Q: What is the target?

A: Translation initiation factor IF-3 from Clostridia, or possibly one domain of it. IF-3 helps bacterial ribosomes begin protein synthesis.

Q: Here is the target sequence: MIIIFKELLINEEITASQVRLIGENGEQLGIVSTSEALAKAEDAGLDLVLMSGASVPPVCKILDYGKFKYDAIKKDKEIKKAQKIIETKEIQLSMTIEEYDIAYRIANATKFLQEGNKVKVTLKMRGREQAYVKKGIEIVNDFCARLGEVGTTEKQPEHMGRNIFIIISPKKTK

And here is the starting design, a 74-residue minibinder: EELSLFDYAFIAFEKLGLEDEDELLNKFIKYAYSMTEEFLNKFAKLVKEGKYEEAIKLLREQLKYYEELEKRNQ

Computed backbone of the complex, before any changes:
């Protein structure tokens, strides 16, 4: 399983005897002892960072690790702000849902759609309610219609088992 | 036991002998926290299959995407 790296081994945490060293400015400094690599990082006032432990020899780069982490986190926040991040948020309905509960769920769905997320509307039928699929579909369609200014649907509601569901996509921001 | 994002990158770099390895690495570092699990899985799969040129092409496309997003915020 691939994990988005949170922590790299640095400085004294590096246990290899030799490493391939990349300098601060991308200089290929060749294969050197870890002691020599540490000395070079210290002389530069920087850290020795293990980039690849699986390489033979392991690959290290001289860089300011604290700044690396800070800049990477800051960049990620900037990218997420600029990005249309599409998640699918689920909103559940029931056959007996009351108008004030509908209004509450509409407010939540509107917020999700304005944030660029998809909304999966799921109506769950219980017991004898399964005999009234047409009414269930009408409830789901009415819910979607109330979201018409902020969302669009490309398909009709689907009935599967005890559930009637549809996915609403956000409208493009103007 | 778990290979990191950079482990896979350096496997591909070593096989291809890229002249712009450092530039690519610096961009990769810059956007590392933004890369999704979905991208990482695709990248790792290509490297494991020995499709190093395809893996690097995928990486360059992903980095270009982030660069374009960054320009929109400026």
């Amino acid at each position: 399983m691939i994990i988005i790296f949170k922590e790299l081994l640095i400085n004294e945490e590096i246990t290899a005897s030799q490493v391939r060293l990349i300098g601060e400015n991308g200089e290929q400094l060749g294969i050197v002892s870890t002691s020599e690599a540490l000395a070079k990082a210290e002389d530069a006032g920087l850290d020795l960072v293990l980039m690849s432990g699986a390489s033979v020899p392991p690959v290290c780069k001289i860089l300011d690790y604290g700044k690396f982490k800070y800049d990477a986190i800051k960049k990620d926040k900037e990218i997420k702000k600029a990005q249309k991040i599409i998640e699918t948020k689920e909103i559940q309905l029931s056959m007996t849902i009351e108008e004030y509960d509908i209004a509450y769920r509409i407010a939540n769905a509107t917020k999700f759609l304005q944030e660029g997320n998809k909304v999966k509307v799921t109506l769950k039928m219980r017991g004898r309610e399964q005999a009234y699929v047409k009414k269930g579909i009408e409830i789901v369609n009415d819910f979607c219609a109330r979201l018409g200014e902020v969302g669009t649907t490309e398909k009709q509601p689907e009935h599967m088992g005890r559930n009637i569901f549809i996915i609403i996509s956000p409208k493009k921001t103007k | 036991e778990e290979l990191s994002l950079f482990d896979y990158a350096f496997i591909a770099f070593e096989k291809l002998g890229l002249e712009d390895e450092d530039e690519l690495l610096n961009k990769f570092i810059k956007y590392a926290y933004s890369m999704t699990e979905e991208f990482l899985n695709k990248f790792a799969k290509l490297v494991k299959e020995g499709k190093y040129e395809e893996a690097i092409k995928l990486l360059r496309e992903q980095l270009k995407y982030y660069e374009e997003l960054e320009k929109r915020n400026q």

Where does it sit?

A: Across the target's strands, around I22, M51 and V59, their neighboring loops, and a helical stretch including F68, K75 and I79. All structures and binding outcomes here are computed, not measured.

Q: What does the replacement S34→Y do in the binder's second helix?

A: Predicted binding is weaker than for the start, which stays the reference, meaning the best design so far. Serine hydrogen-bonds to target D76 and rests against I79. The mutant cannot be placed reliably, so crowding by the large ring is only an inference.

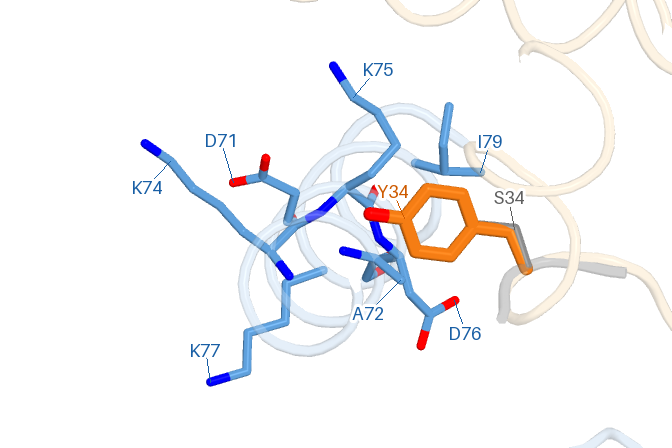
S34→Y is overlaid on the earlier pose near target D76 and I79, with the old side chain gray, the new one orange and target residues blue. Here and below, any dashes link polar atoms that lie close in one sampled model; a bond that most other predictions lack is treated as absent in the text.

Q: And Y31→I, in the same helix?

A: Predicted affinity falls. Tyrosine lies against target K75 and I79, and the mutant has no dependable pose. A shorter, branched side chain may fail to cover that surface.

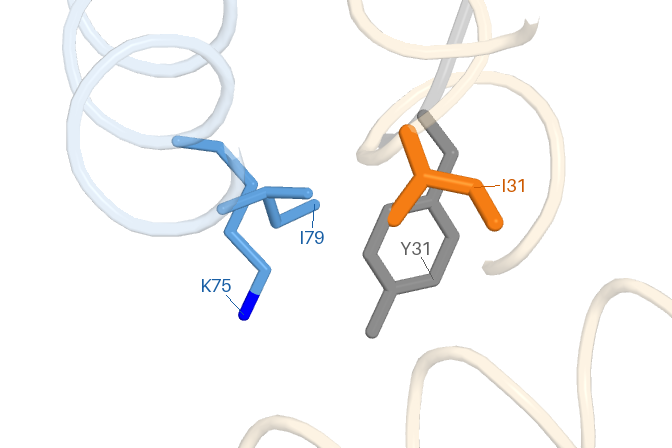
Y31→I is shown beside target K75 and I79.

Q: What about E37→K, in the third helix?

A: Predicted affinity is about the same, so the reference stands. Glutamate only grazes target M1 and I4, and lysine only grazes I2, suggesting that charge matters little here.

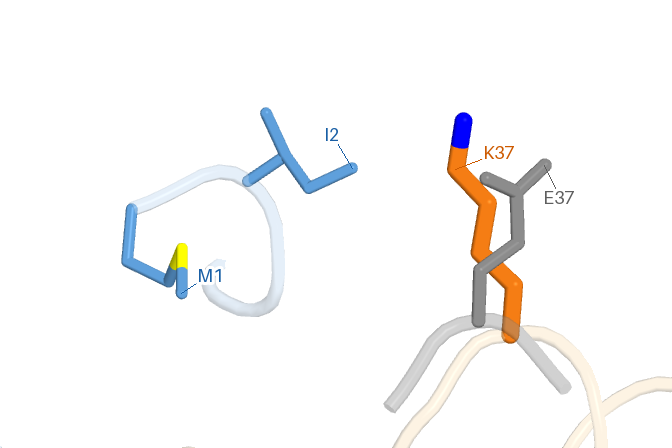
E37→K appears with target M1 and I2.

Q: How does Y8→W fare in the first helix?

A: Predicted binding is essentially unchanged, and tyrosine stays. Its contact with target I2 appears dispensable, since tryptophan does as well without any lasting contact.

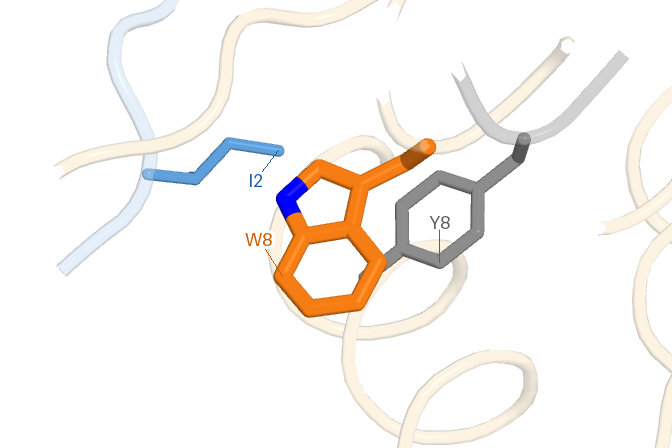
Y8→W is shown near target I2.

Q: What follows from L25→I, in the second helix?

A: A predicted gain, making this mutant the reference. Leucine skims target I22, M51 and K61, whereas isoleucine settles against I22. Branching closer to the backbone may fit this hydrophobic patch better. Elsewhere, binder Y33 trades target I73 and D76 for F68, and binder D22 loses its packing against target G26, so the cause may not be purely local.

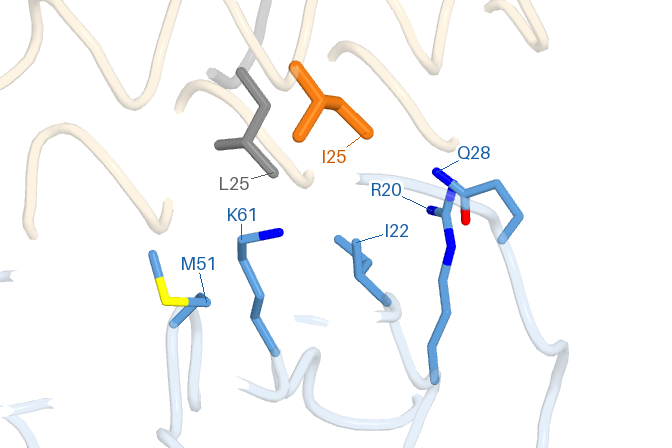
L25→I is drawn with target I22, M51 and K61.

Q: With that carried forward, what does E37→Y do?

A: Predicted affinity is lower. In this reference, glutamate merely brushes target I3. Tyrosine reaches target I2, I4 and I79, but the binder shifts: its F10 leaves target I22 and M51, and its D22 loses a hydrogen bond to target Q28. The new contacts, including some elsewhere, apparently do not repay those lost around the strands.

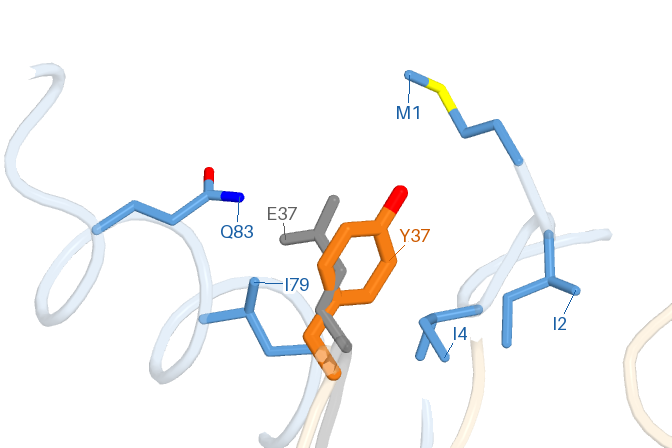
E37→Y is shown near target I2, I4 and I79, with the old binder overlaid on the new pose.

Q: And E19→W, in the loop after the first helix?

A: Predicted binding is stronger, and the replacement joins L25→I in the reference. Glutamate has no persistent partner, while tryptophan lies against target R20 and V59. Its broad ring plausibly suits both arginine's flat surface and the hydrophobic valine. Binder E14 also gains a salt bridge to target R20, and binder I11 meets target S55, although binder F10 and I25 lose contact with target I22.

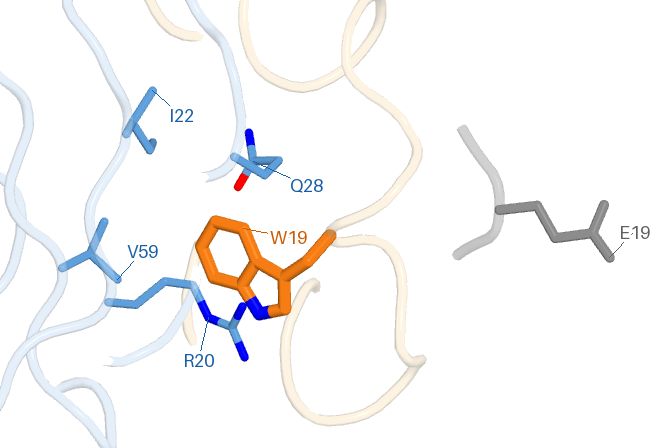
E19→W is shown by target R20 and V59, with the old binder overlaid on the new pose.

Q: What happens with I29→Y, in the second helix?

A: Predicted affinity falls sharply. Isoleucine nestles against target M51 and F68, while tyrosine keeps M51 but exchanges F68 for K61. A long ring with a polar tip probably fits this hydrophobic spot poorly, even though binder L3 and W19 pick up contacts.

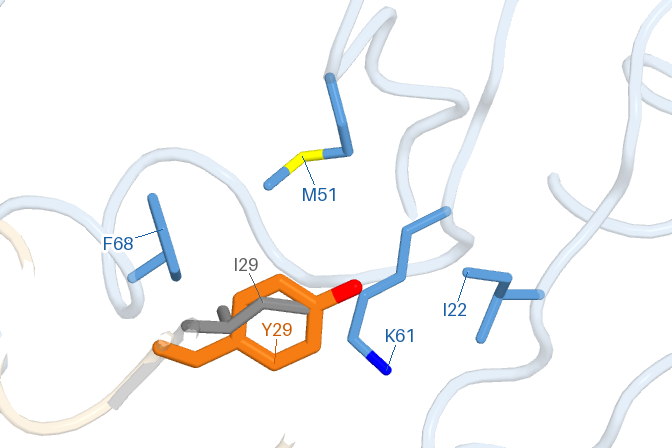
I29→Y appears among target M51, K61 and F68.

Q: What about D7→I, in the first helix?

A: Predicted binding is far weaker. Aspartate hydrogen-bonds to target S52 and the backbone of G53 and A54, which isoleucine's side chain cannot do. Losing that polar anchor is the likely cause, though the mutant's placement is too uncertain to inspect.

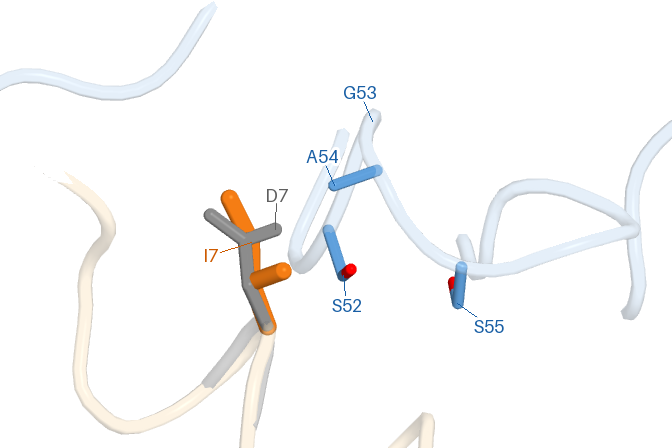
D7→I is overlaid on the earlier pose beside target S52, G53 and A54.

Q: And F10→Y, one turn along?

A: A large predicted loss. Both rings contact target M51, S52 and V59, so those contacts do not explain it. The added hydroxyl may be costly to bury or may disturb its neighbors: binder I29 loses target M51 and gains K61.

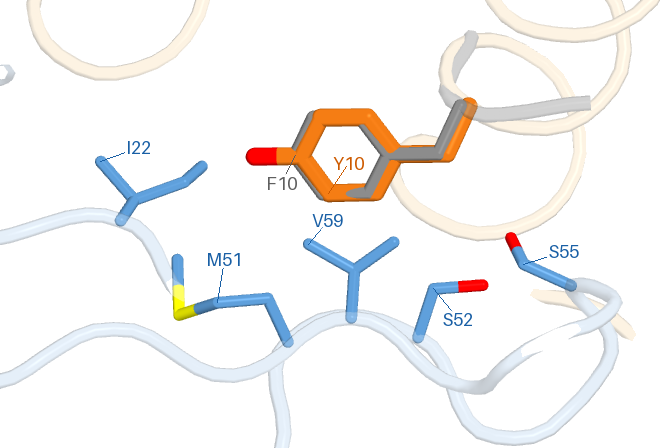
F10→Y is drawn with target M51, S52 and V59.

Q: How does E2→W fare, near the binder's N terminus?

A: Predicted affinity holds about level, and the reference is retained. Glutamate hardly reaches target K6, and tryptophan finds no stable partner for its larger surface.

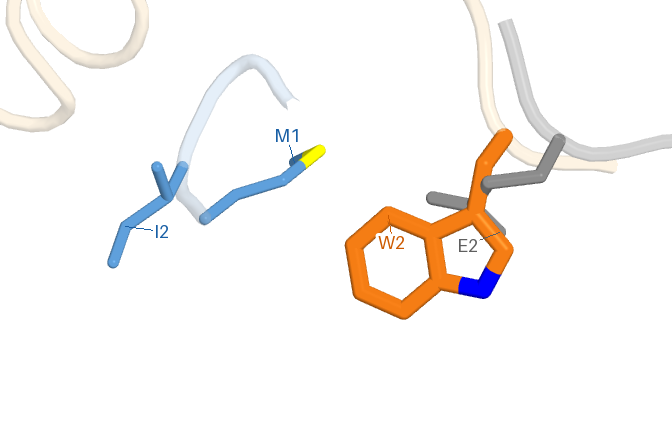
E2→W is shown with target M1 and I2.

Q: What does D22→K do, early in the second helix?

A: Predicted affinity rises, and this mutant becomes the reference. Aspartate only brushes target G26 and Q28, whereas lysine lies along N25 and G26. No salt bridge appears, so its reach may matter more than its charge. Binder W19 also adds contacts with target I22 and Q28, and binder D20 hydrogen-bonds to that same Q28.

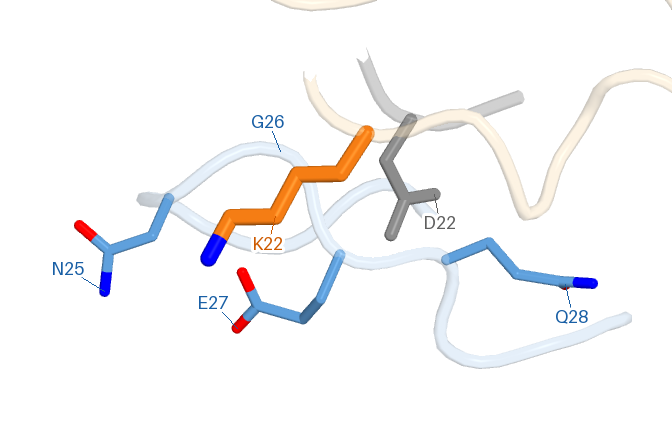
D22→K appears beside target N25, G26, E27 and Q28.

Q: And K22→H at that position?

A: Predicted binding is weaker, so lysine stays. Histidine keeps target G26 but contacts E27 instead of N25. Like aspartate, it is shorter and less flexible than lysine, and may follow this loop less well.

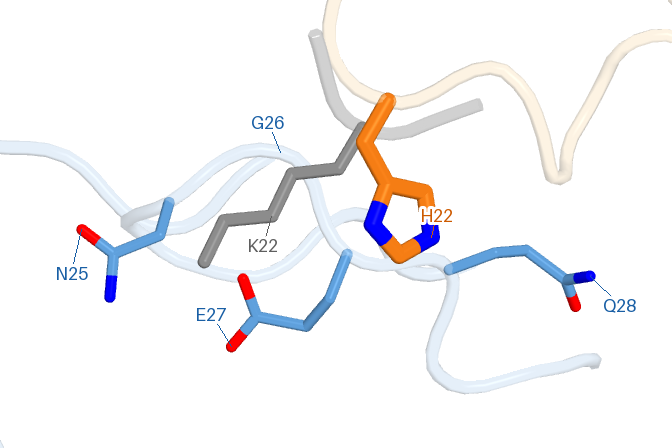
K22→H is shown along target N25, G26, E27 and Q28.

Q: What about L69→I, in the fourth helix?

A: There is no appreciable predicted change, and leucine remains. Both side chains touch target I79, A82, Q83 and I86, so this surface seems to accept either shape, although binder E70 loses contact with target I79.

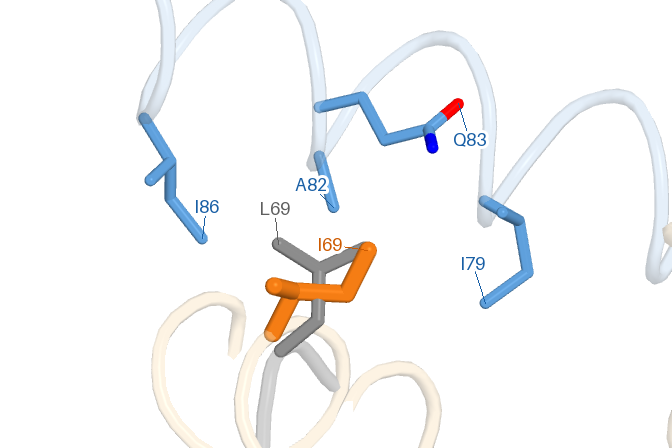
L69→I is drawn with target I79, A82, Q83 and I86.

Q: How does F6→W compare, in the first helix?

A: Predicted affinity is much the same, leaving the reference in place. Tryptophan keeps phenylalanine's contact with target M51 and adds F68, but binder I29 loses target M51. These effects may cancel.

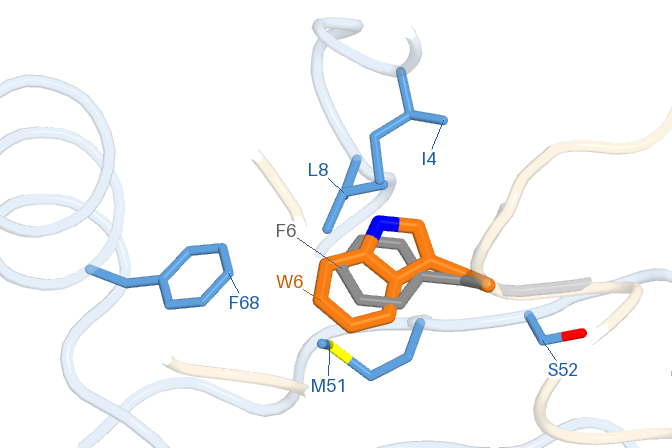
F6→W appears near target M51 and F68.

Q: And L3→V, in the binder's opening loop?

A: Predicted affinity is lower. Leucine lightly touches target A54, while valine makes no lasting contact. Binder D7 also loses its hydrogen bond to the backbone of target A54, suggesting that leucine helps seat that anchor.

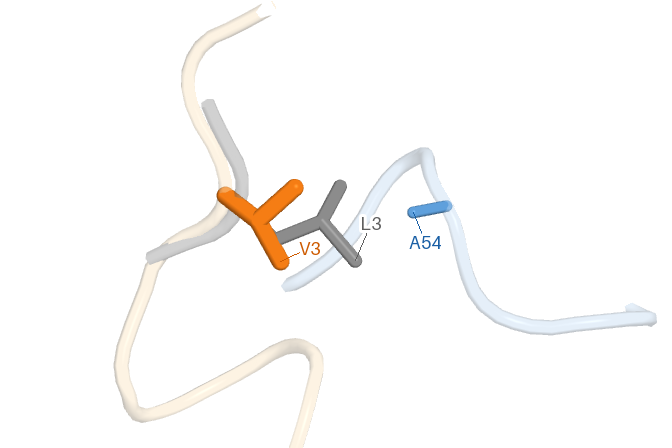
L3→V is shown beside target A54.

Q: What does W19→E do, restoring the starting residue?

A: It brings a predicted loss, so tryptophan stays. The ring covers target R20, I22, Q28 and V59, whereas glutamate offers only a backbone hydrogen bond to Q28. Despite new contacts elsewhere, binder E14 loses its salt bridge to target R20, and binder D20 and I25 lose target Q28 and I22, respectively. The ring appears to support its neighbors' contacts too.

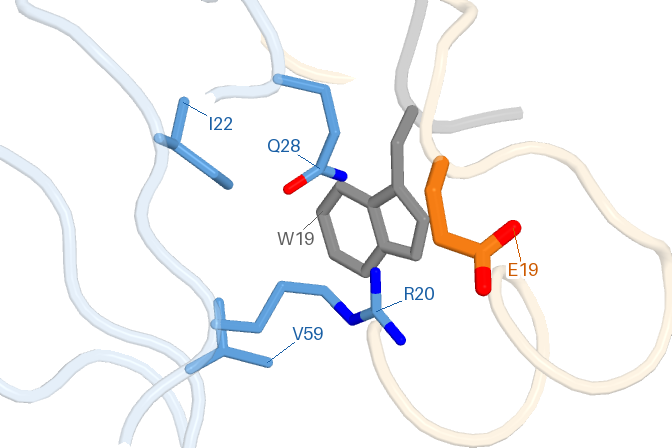
W19→E is drawn with target R20, I22, Q28 and V59.

Q: Which design is best overall?

A: The reference carrying L25→I, E19→W and D22→K, with far stronger predicted binding than the start and a confidently modelled interface.

Its sequence is: EELSLFDYAFIAFEKLGLWDEKELINKFIKYAYSMTEEFLNKFAKLVKEGKYEEAIKLLREQLKYYEELEKRNQ

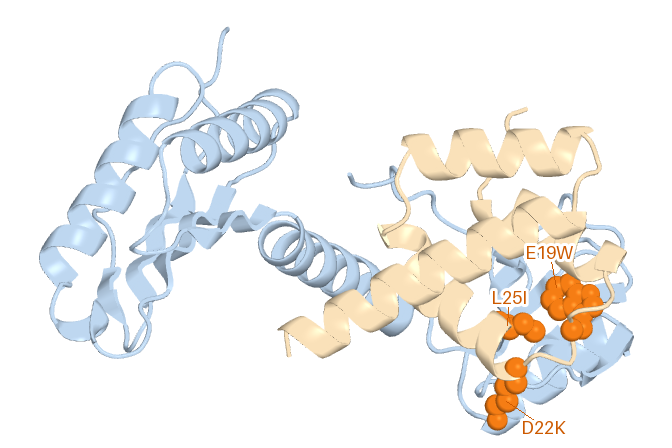
The whole final complex shows the target in pale blue and the binder in pale orange, with side chains that differ from the start as orange spheres.

Q: What does this target want from a binder?

A: At the target's strands, the predictions favor closely fitted hydrophobic side chains: binder F10 against target M51 and V59, binder I29 against target M51 and nearby F68, and binder I25 against target I22. Beside them, they favor a broad ring at binder 19, over target R20 and V59.

At the target's loops, they favor hydrogen bonding from binder D7, apparently supported by L3, and a long, flexible lysine at binder 22. Along the target's helical stretch, they favor binder Y31 and the small S34, with either leucine or isoleucine at 69.

The largest predicted losses come from tyrosine at binder 10 or 29 and isoleucine at 7, so those are the replacements most worth avoiding. Extra bulk alone brings no predicted gain: tryptophan at binder 2, 6 or 8 changes little, and tyrosine at 37 adds contacts but shifts the pose and lowers predicted affinity.